# Substitutions in a minibinder against a Gemmatimonadota RNA-binding protein

The target is an RNA-binding protein from Gemmatimonadota.

Target sequence: MPNGPDSPERLADLLTQFLKRSGIDARVKQAAVLEQWGALVGPQIAAVTRPLSITEDGTLFVAVRSHTWMSELTMMERELLASINRITGDKPIHRLRWTLMR

Starting binder sequence: SYVTKADKEAILSEAPEPLEKPRELEREAEEVAEKIEEVEEEYAEAPSEELEEELAELHAKHHRLFIGSLIFILASIAAVVARVLRRRNQ

Here is the predicted structure of the unmutated complex.
Amino acid sequence: MPNGPDSPERLADLLTQFLKRSGIDARVKQAAVLEQWGALVGPQIAAVTRPLSITEDGTLFVAVRSHTWMSELTMMERELLASINRITGDKPIHRLRWTLMR
Amino acid sequence: SYVTKADKEAILSEAPEPLEKPRELEREAEEVAEKIEEVEEEYAEAPSEELEEELAELHAKHHRLFIGSLIFILASIAAVVARVLRRRNQ
């Protein structure tokens, strides 16, 4: 068992500890949100949106195709955040901010 | 593959230096995020096409800084892993 004081650890476990100790674990998980956007929000929403970036305080900026979709998605914010946060770990995204695709 | 306790400490003690560039970009991104919030407040008070264009440029800048930081983070992780592997082969 690789958990004793002198036991070797798997490389994957070491990388996880490195990411947490260095403070970048949350940032790596945030990148996964952008990569997995379609799976997290579904193909219909993914077709009309593009995730842009995430702020330090946990705001995700999303570009949206139209004002009509912006209104619909704003009403779904709690459901979307719940889905997104299945993969964000210890630093969840707290808020979505919508901007029009230009 | 497995790593020893000594390898673990070497990797963890060397992490800060590879992360200087990503953290610099993240600080710049936070300055842009603050500017976005300020411009959004101005837009809510007095919407205009000029403010919409400014917001679009700020979002594009934040996106580039965010992606750039992620790219350097990945490079930093790869560099740390490569150093561990070279030490084990020496």

All structures and outcomes here come from computational predictions of the interface, not from measurements.

## Candidate 1: Phe66Met

Problem: Were the binder to carry Phe66Met, how would it fare relative to the starting design, the initial reference?

Solution: Likely far worse. Phe66, on the binder's second helix, rests against target Arg27, Leu34, Ser53 and Ile54. With methionine, the binder cannot be placed reliably on the target. A flexible chain, though hydrophobic, probably cannot replace the broad, rigid ring.

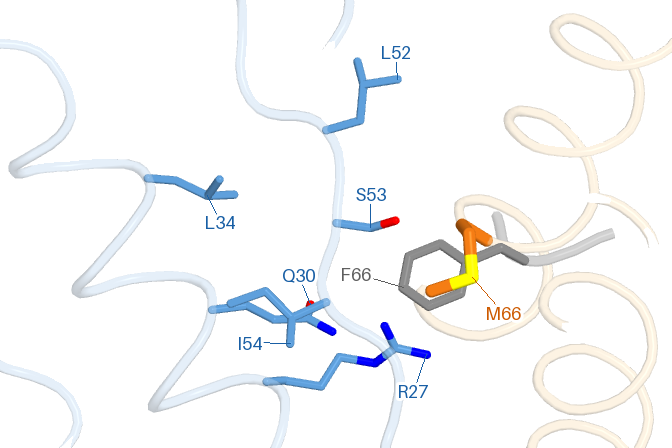
Phe66Met, with the old side chain gray, the new one orange, and target Arg27, Gln30, Leu34, Leu52, Ser53 and Ile54 blue. In every panel, a dashed line is a polar contact in that particular model; the discussion ignores those that don't recur across predictions.

## Candidate 2: Tyr2Lys/Arg23Tyr

Problem: Will Tyr2Lys/Arg23Tyr let the binder engage the target more strongly?

Solution: No, less strongly, by prediction. In the binder's N-terminal loop, Tyr2 lies against target Pro2, Pro8 and Arg10, whereas lysine finds no lasting partner. On the first helix, Arg23 only grazes target Ser22, while tyrosine hydrogen-bonds to that residue's backbone. Lost ring packing may outweigh the new bond, but neither substitution is tested alone.

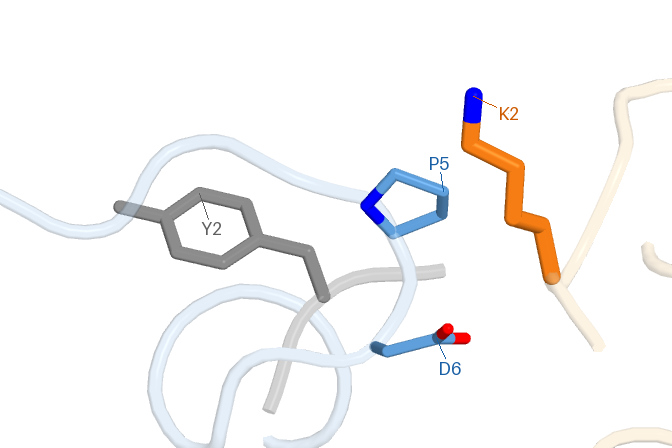
Tyr2Lys near target Pro5 and Asp6, with the old binder overlaid on the new pose.

## Candidate 3: Arg23Glu

Problem: Characterise the effect of Arg23Glu on binding to the target.

Solution: Strongly unfavourable: predicted binding suffers greatly. The light touch on target Ser22 disappears, and binder Ala56 loses contact with target Arg102. Reversing the charge may disturb the local electrostatics, but these small contact changes do not explain so large a drop.

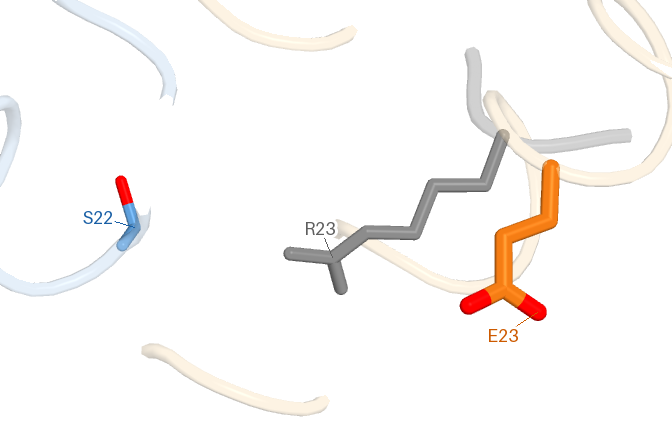
Arg23Glu beside target Ser22.

## Candidate 4: Phe66Gln

Problem: Does Phe66Gln reduce the binder's affinity for the target?

Solution: Yes, it sharply reduces predicted affinity, and no dependable binding arrangement emerges. Glutamine's polar amide is probably a poor match for the nonpolar surface of target Leu34 and Ile54 that the ring covers.

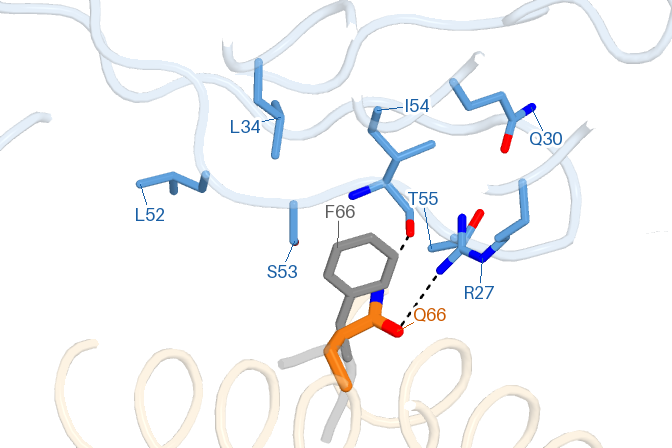
Phe66Gln among target Arg27, Gln30, Leu34, Leu52, Ser53, Ile54 and Thr55.

## Candidate 5: Val3Lys

Problem: Say what Val3Lys does to the interaction with the target.

Solution: Nothing notable; the modelled interaction holds. Val3, in the binder's N-terminal loop, shares a backbone hydrogen bond with target Glu9 and leans on target Leu14. Lysine keeps neither contact steadily, which suggests that both are dispensable. The reference retains valine.

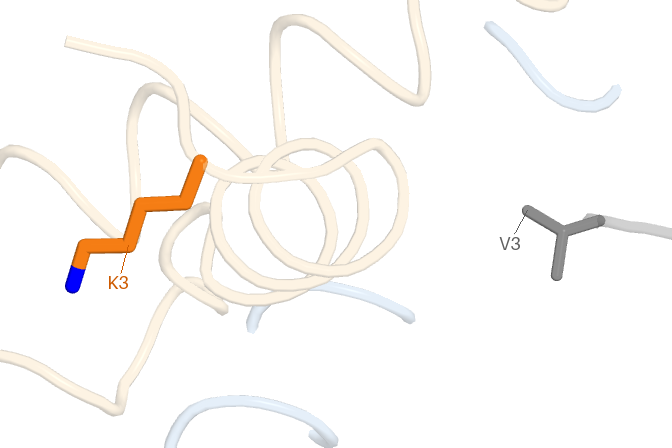
Val3Lys, with the old binder overlaid on the new pose and no target residue near enough to draw.

## Candidate 6: Phe66Ser

Problem: What is your best estimate: does Phe66Ser strengthen, weaken or preserve binding?

Solution: It weakens binding severely, by this computed estimate, leaving the binder's placement uncertain. Serine is small and polar, so it presumably leaves unfilled the space that phenylalanine occupies between target Arg27, Leu34 and Ile54.

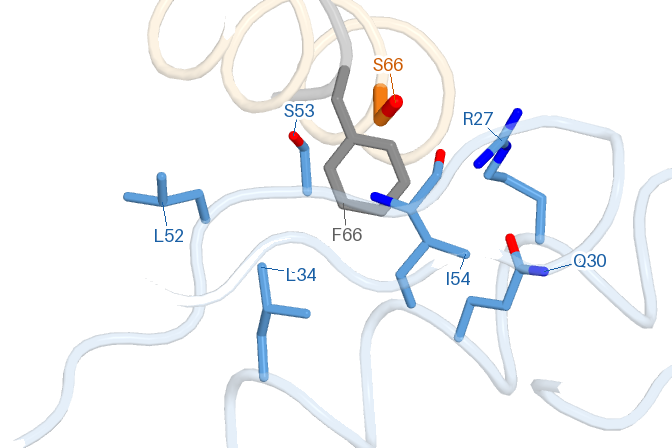
Phe66Ser, overlaid on the earlier design's pose, with target Arg27, Gln30, Leu34, Leu52, Ser53 and Ile54.

## Candidate 7: Phe66Asn

Problem: Were the binder to carry Phe66Asn, how would it fare relative to the reference?

Solution: Likely far worse, again with no trustworthy model of the complex. Asparagine is short and polar, offering little to the target patch around Leu34 and Ile54. Since methionine also fails, the site appears to need aromatic size and shape as well as hydrophobicity.

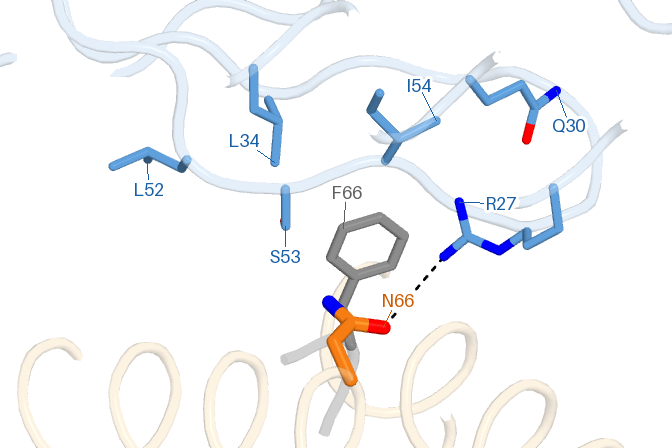
Phe66Asn among target Arg27, Gln30, Leu34, Leu52, Ser53 and Ile54.

## Candidate 8: Glu30Ala

Problem: Will Glu30Ala let the binder engage the target more strongly?

Solution: Yes, more strongly, according to the prediction. Glu30, on the binder's first helix, touches target Glu56 and hydrogen-bonds to its backbone, but also brings two negative charges together. Alanine makes no persistent target contact. Relief of that repulsion plausibly outweighs the lost bond, and alanine also suits a helix. This candidate becomes the reference.

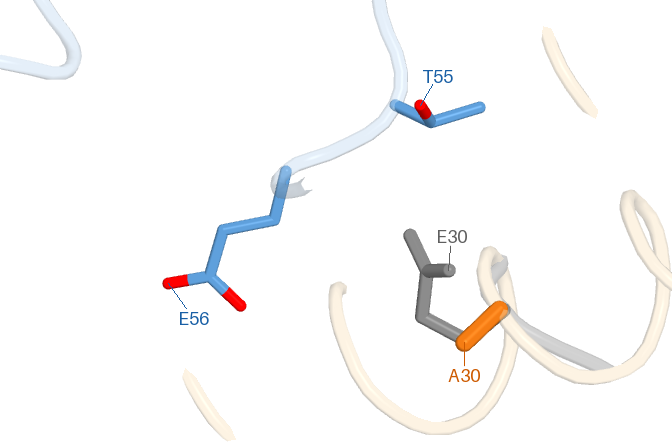
Glu30Ala beside target Thr55 and Glu56.

## Candidate 9: Glu53Asp

Problem: Characterise the effect of Glu53Asp on binding to the target.

Solution: Neutral: predicted binding is essentially unaltered. Glu53, on the binder's second helix, only brushes target Arg102, while the shorter aspartate forms a salt bridge with it. The ion pair may gain little because water competes for both charges. The substitution is not carried forward.

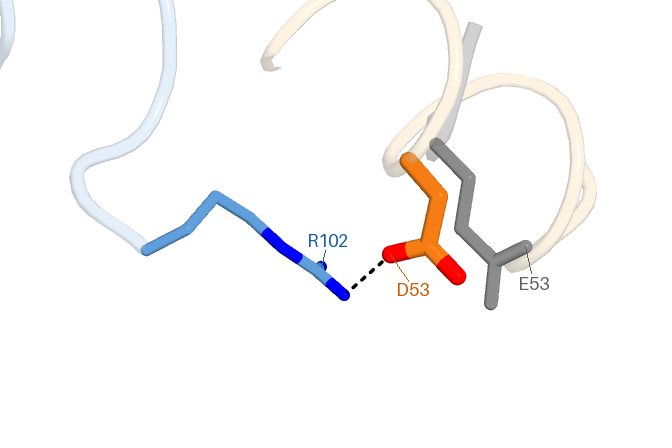
Glu53Asp beside target Arg102.

## Candidate 10: Pro22Tyr/Ala56Tyr

Problem: Does Pro22Tyr/Ala56Tyr reduce the binder's affinity for the target?

Solution: No, it raises predicted affinity. Binder Pro22, on the first helix, has no stable target partner, whereas tyrosine reaches target Arg27. On the second helix, Tyr56 meets target Arg102, as alanine does. Elsewhere, binder Arg23 gains a hydrogen bond to the backbone of target Ser22, binder Ile73 meets target Val28, and binder Pro16 replaces Ala15 against target Phe18. Binder Glu26 also no longer sits near the like-charged target Glu56.

Aromatic rings pack well against arginine, and removing proline may steady the helix, but the credit cannot be divided. Both substitutions join Glu30Ala in the reference.

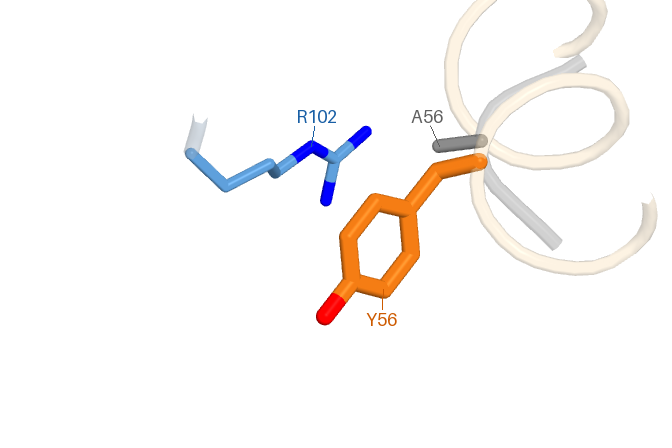
Ala56Tyr beside target Arg102.

## Candidate 11: Ile11Met

Problem: Say what Ile11Met does to the interaction with the target.

Solution: Little changes; the interaction is expected to hold. Either side chain, on the binder's first helix, sits against target Leu14. Binder Val3 adds packing with target Glu9 and Leu11, and binder Leu19 with target Phe18, while binder Val80 leaves target Leu15. This site seems to accept either hydrophobic shape, and isoleucine stays.

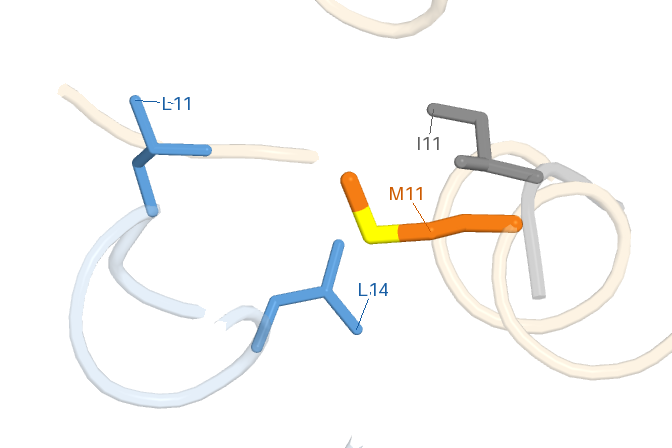
Ile11Met near target Leu11 and Leu14.

## Candidate 12: His62Gln

Problem: By your best estimate, does His62Gln strengthen, weaken or preserve binding?

Solution: It preserves binding, as computed. His62, on the binder's second helix, hydrogen-bonds to target Ser53 and nestles against target Ser53, Thr55 and Phe61. Glutamine merely skims them. New contacts from binder Ser1, Thr4 and Lys5 to target Leu11, Asp6 and Pro5, respectively, may compensate, or histidine may simply contribute little. The reference is unchanged.

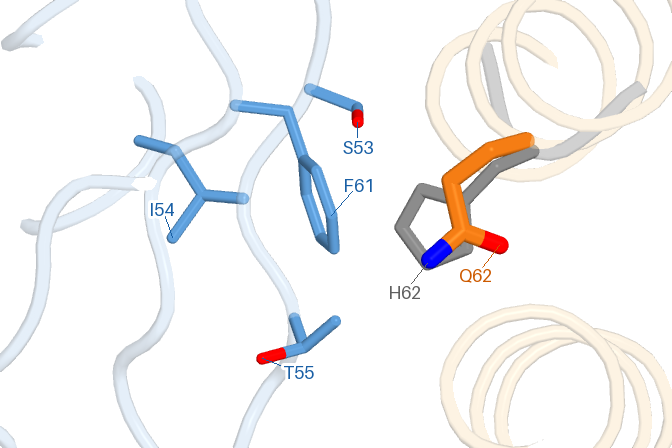
His62Gln near target Ser53, Ile54, Thr55 and Phe61.

## Candidate 13: Ser69Gly

Problem: Were the binder to carry Ser69Gly, how would it fare relative to the reference?

Solution: Likely better. Neither residue at this second-helix position consistently touches the target. Elsewhere, binder Val3 gains packing with target Glu9 and Leu11, and binder Ala15 replaces Pro16 against target Phe18. Binder Leu12 and His62 lose contact with target Arg21 and Phe61, respectively. Removing the side chain may let the helices settle differently, though the contacts offer no clear explanation. Ser69Gly enters the reference.

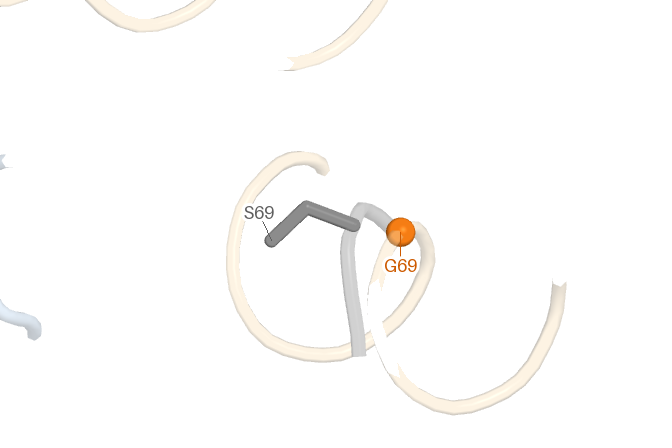
Ser69Gly, with no target residue near enough to draw.

## Candidate 14: Glu53Asp

Problem: With Tyr22, Tyr56 and Gly69 now in the binder, will Glu53Asp let it engage the target more strongly?

Solution: No, about as strongly in the model. Binder Glu53 already forms a salt bridge with target Arg102 in this reference, and aspartate maintains it. Either acid apparently serves, and glutamate remains.

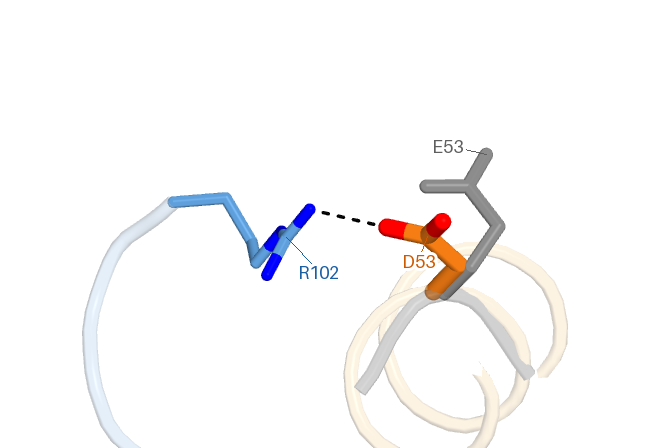
Glu53Asp with target Arg102.

## Candidate 15: Lys21Arg

Problem: Characterise the effect of Lys21Arg on binding to the target.

Solution: Neutral: expected binding stays about the same. This first-helix position keeps its positive charge and has no sustained target contact either way. Binder His62 picks up target Ile54, while binder Glu53 loses its bridge to target Arg102, again suggesting that this ion pair matters little. Lysine is retained.

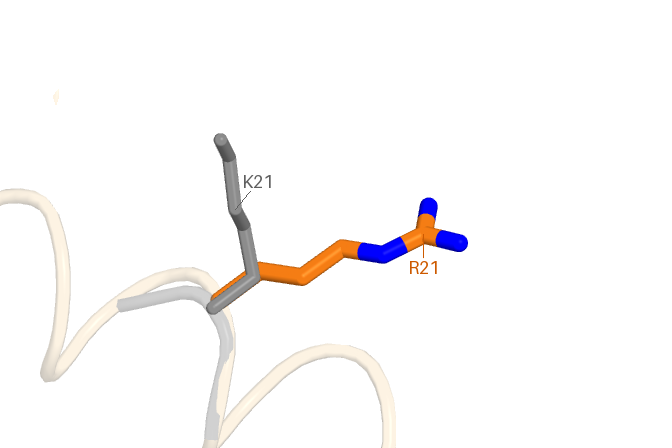
Lys21Arg, with no target residue close enough to appear.

## Candidate 16: Glu40Asp

Problem: Does Glu40Asp reduce the binder's affinity for the target?

Solution: No, it leaves predicted affinity roughly as is. Glu40, on the binder's first helix, forms a salt bridge with target Arg97, and so does aspartate. The long, flexible arginine probably accommodates the shorter acid. The substitution is not adopted.

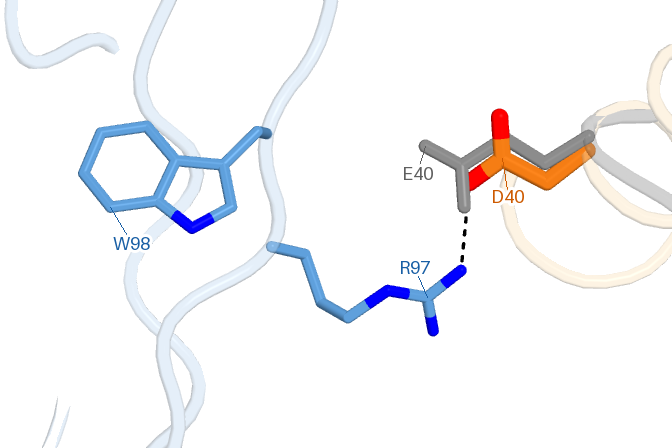
Glu40Asp near target Arg97 and Trp98.

## The resulting design: Pro22Tyr/Glu30Ala/Ala56Tyr/Ser69Gly

The best design overall is candidate 13. It is predicted to bind far better than the starting design, and its interface is modelled with confidence.

Final binder sequence: SYVTKADKEAILSEAPEPLEKYRELEREAAEVAEKIEEVEEEYAEAPSEELEEELYELHAKHHRLFIGGLIFILASIAAVVARVLRRRNQ

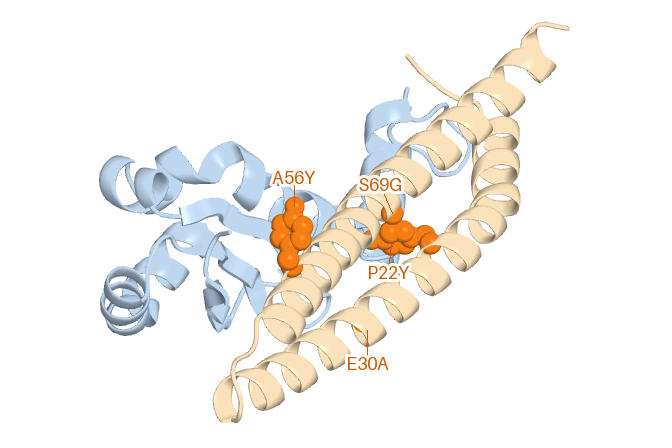
The whole final complex, with the target pale blue, the binder pale orange, and Pro22Tyr/Glu30Ala/Ala56Tyr/Ser69Gly shown as orange spheres.

## What this target wants from a binder

The predictions favour keeping binder Phe66 as an aromatic anchor between the target helix bearing Arg27 and the strand bearing Ser53 and Ile54. Nearby, binder His59 and His63 meet the target's strands. Nonpolar binder residues, including Ile11, Leu70, Ile73, Ile77 and Val81, cover the target's helices. Of these supporting positions only Ile11 is varied, and it tolerates methionine.

Around that core, the predictions favour tyrosines at binder positions 22 and 56, as a pair, which end up against target Ile24 and Arg102. They also prefer small, uncharged alanine at position 30, near target Glu56, and glycine at 69 for unclear reasons. Either acid suits binder positions 40 and 53, opposite target Arg97 and Arg102.

The changes to avoid, by these predictions, are replacing binder Phe66 with a flexible or polar side chain, placing glutamate at binder position 23 or 30, and combining Tyr2Lys with Arg23Tyr.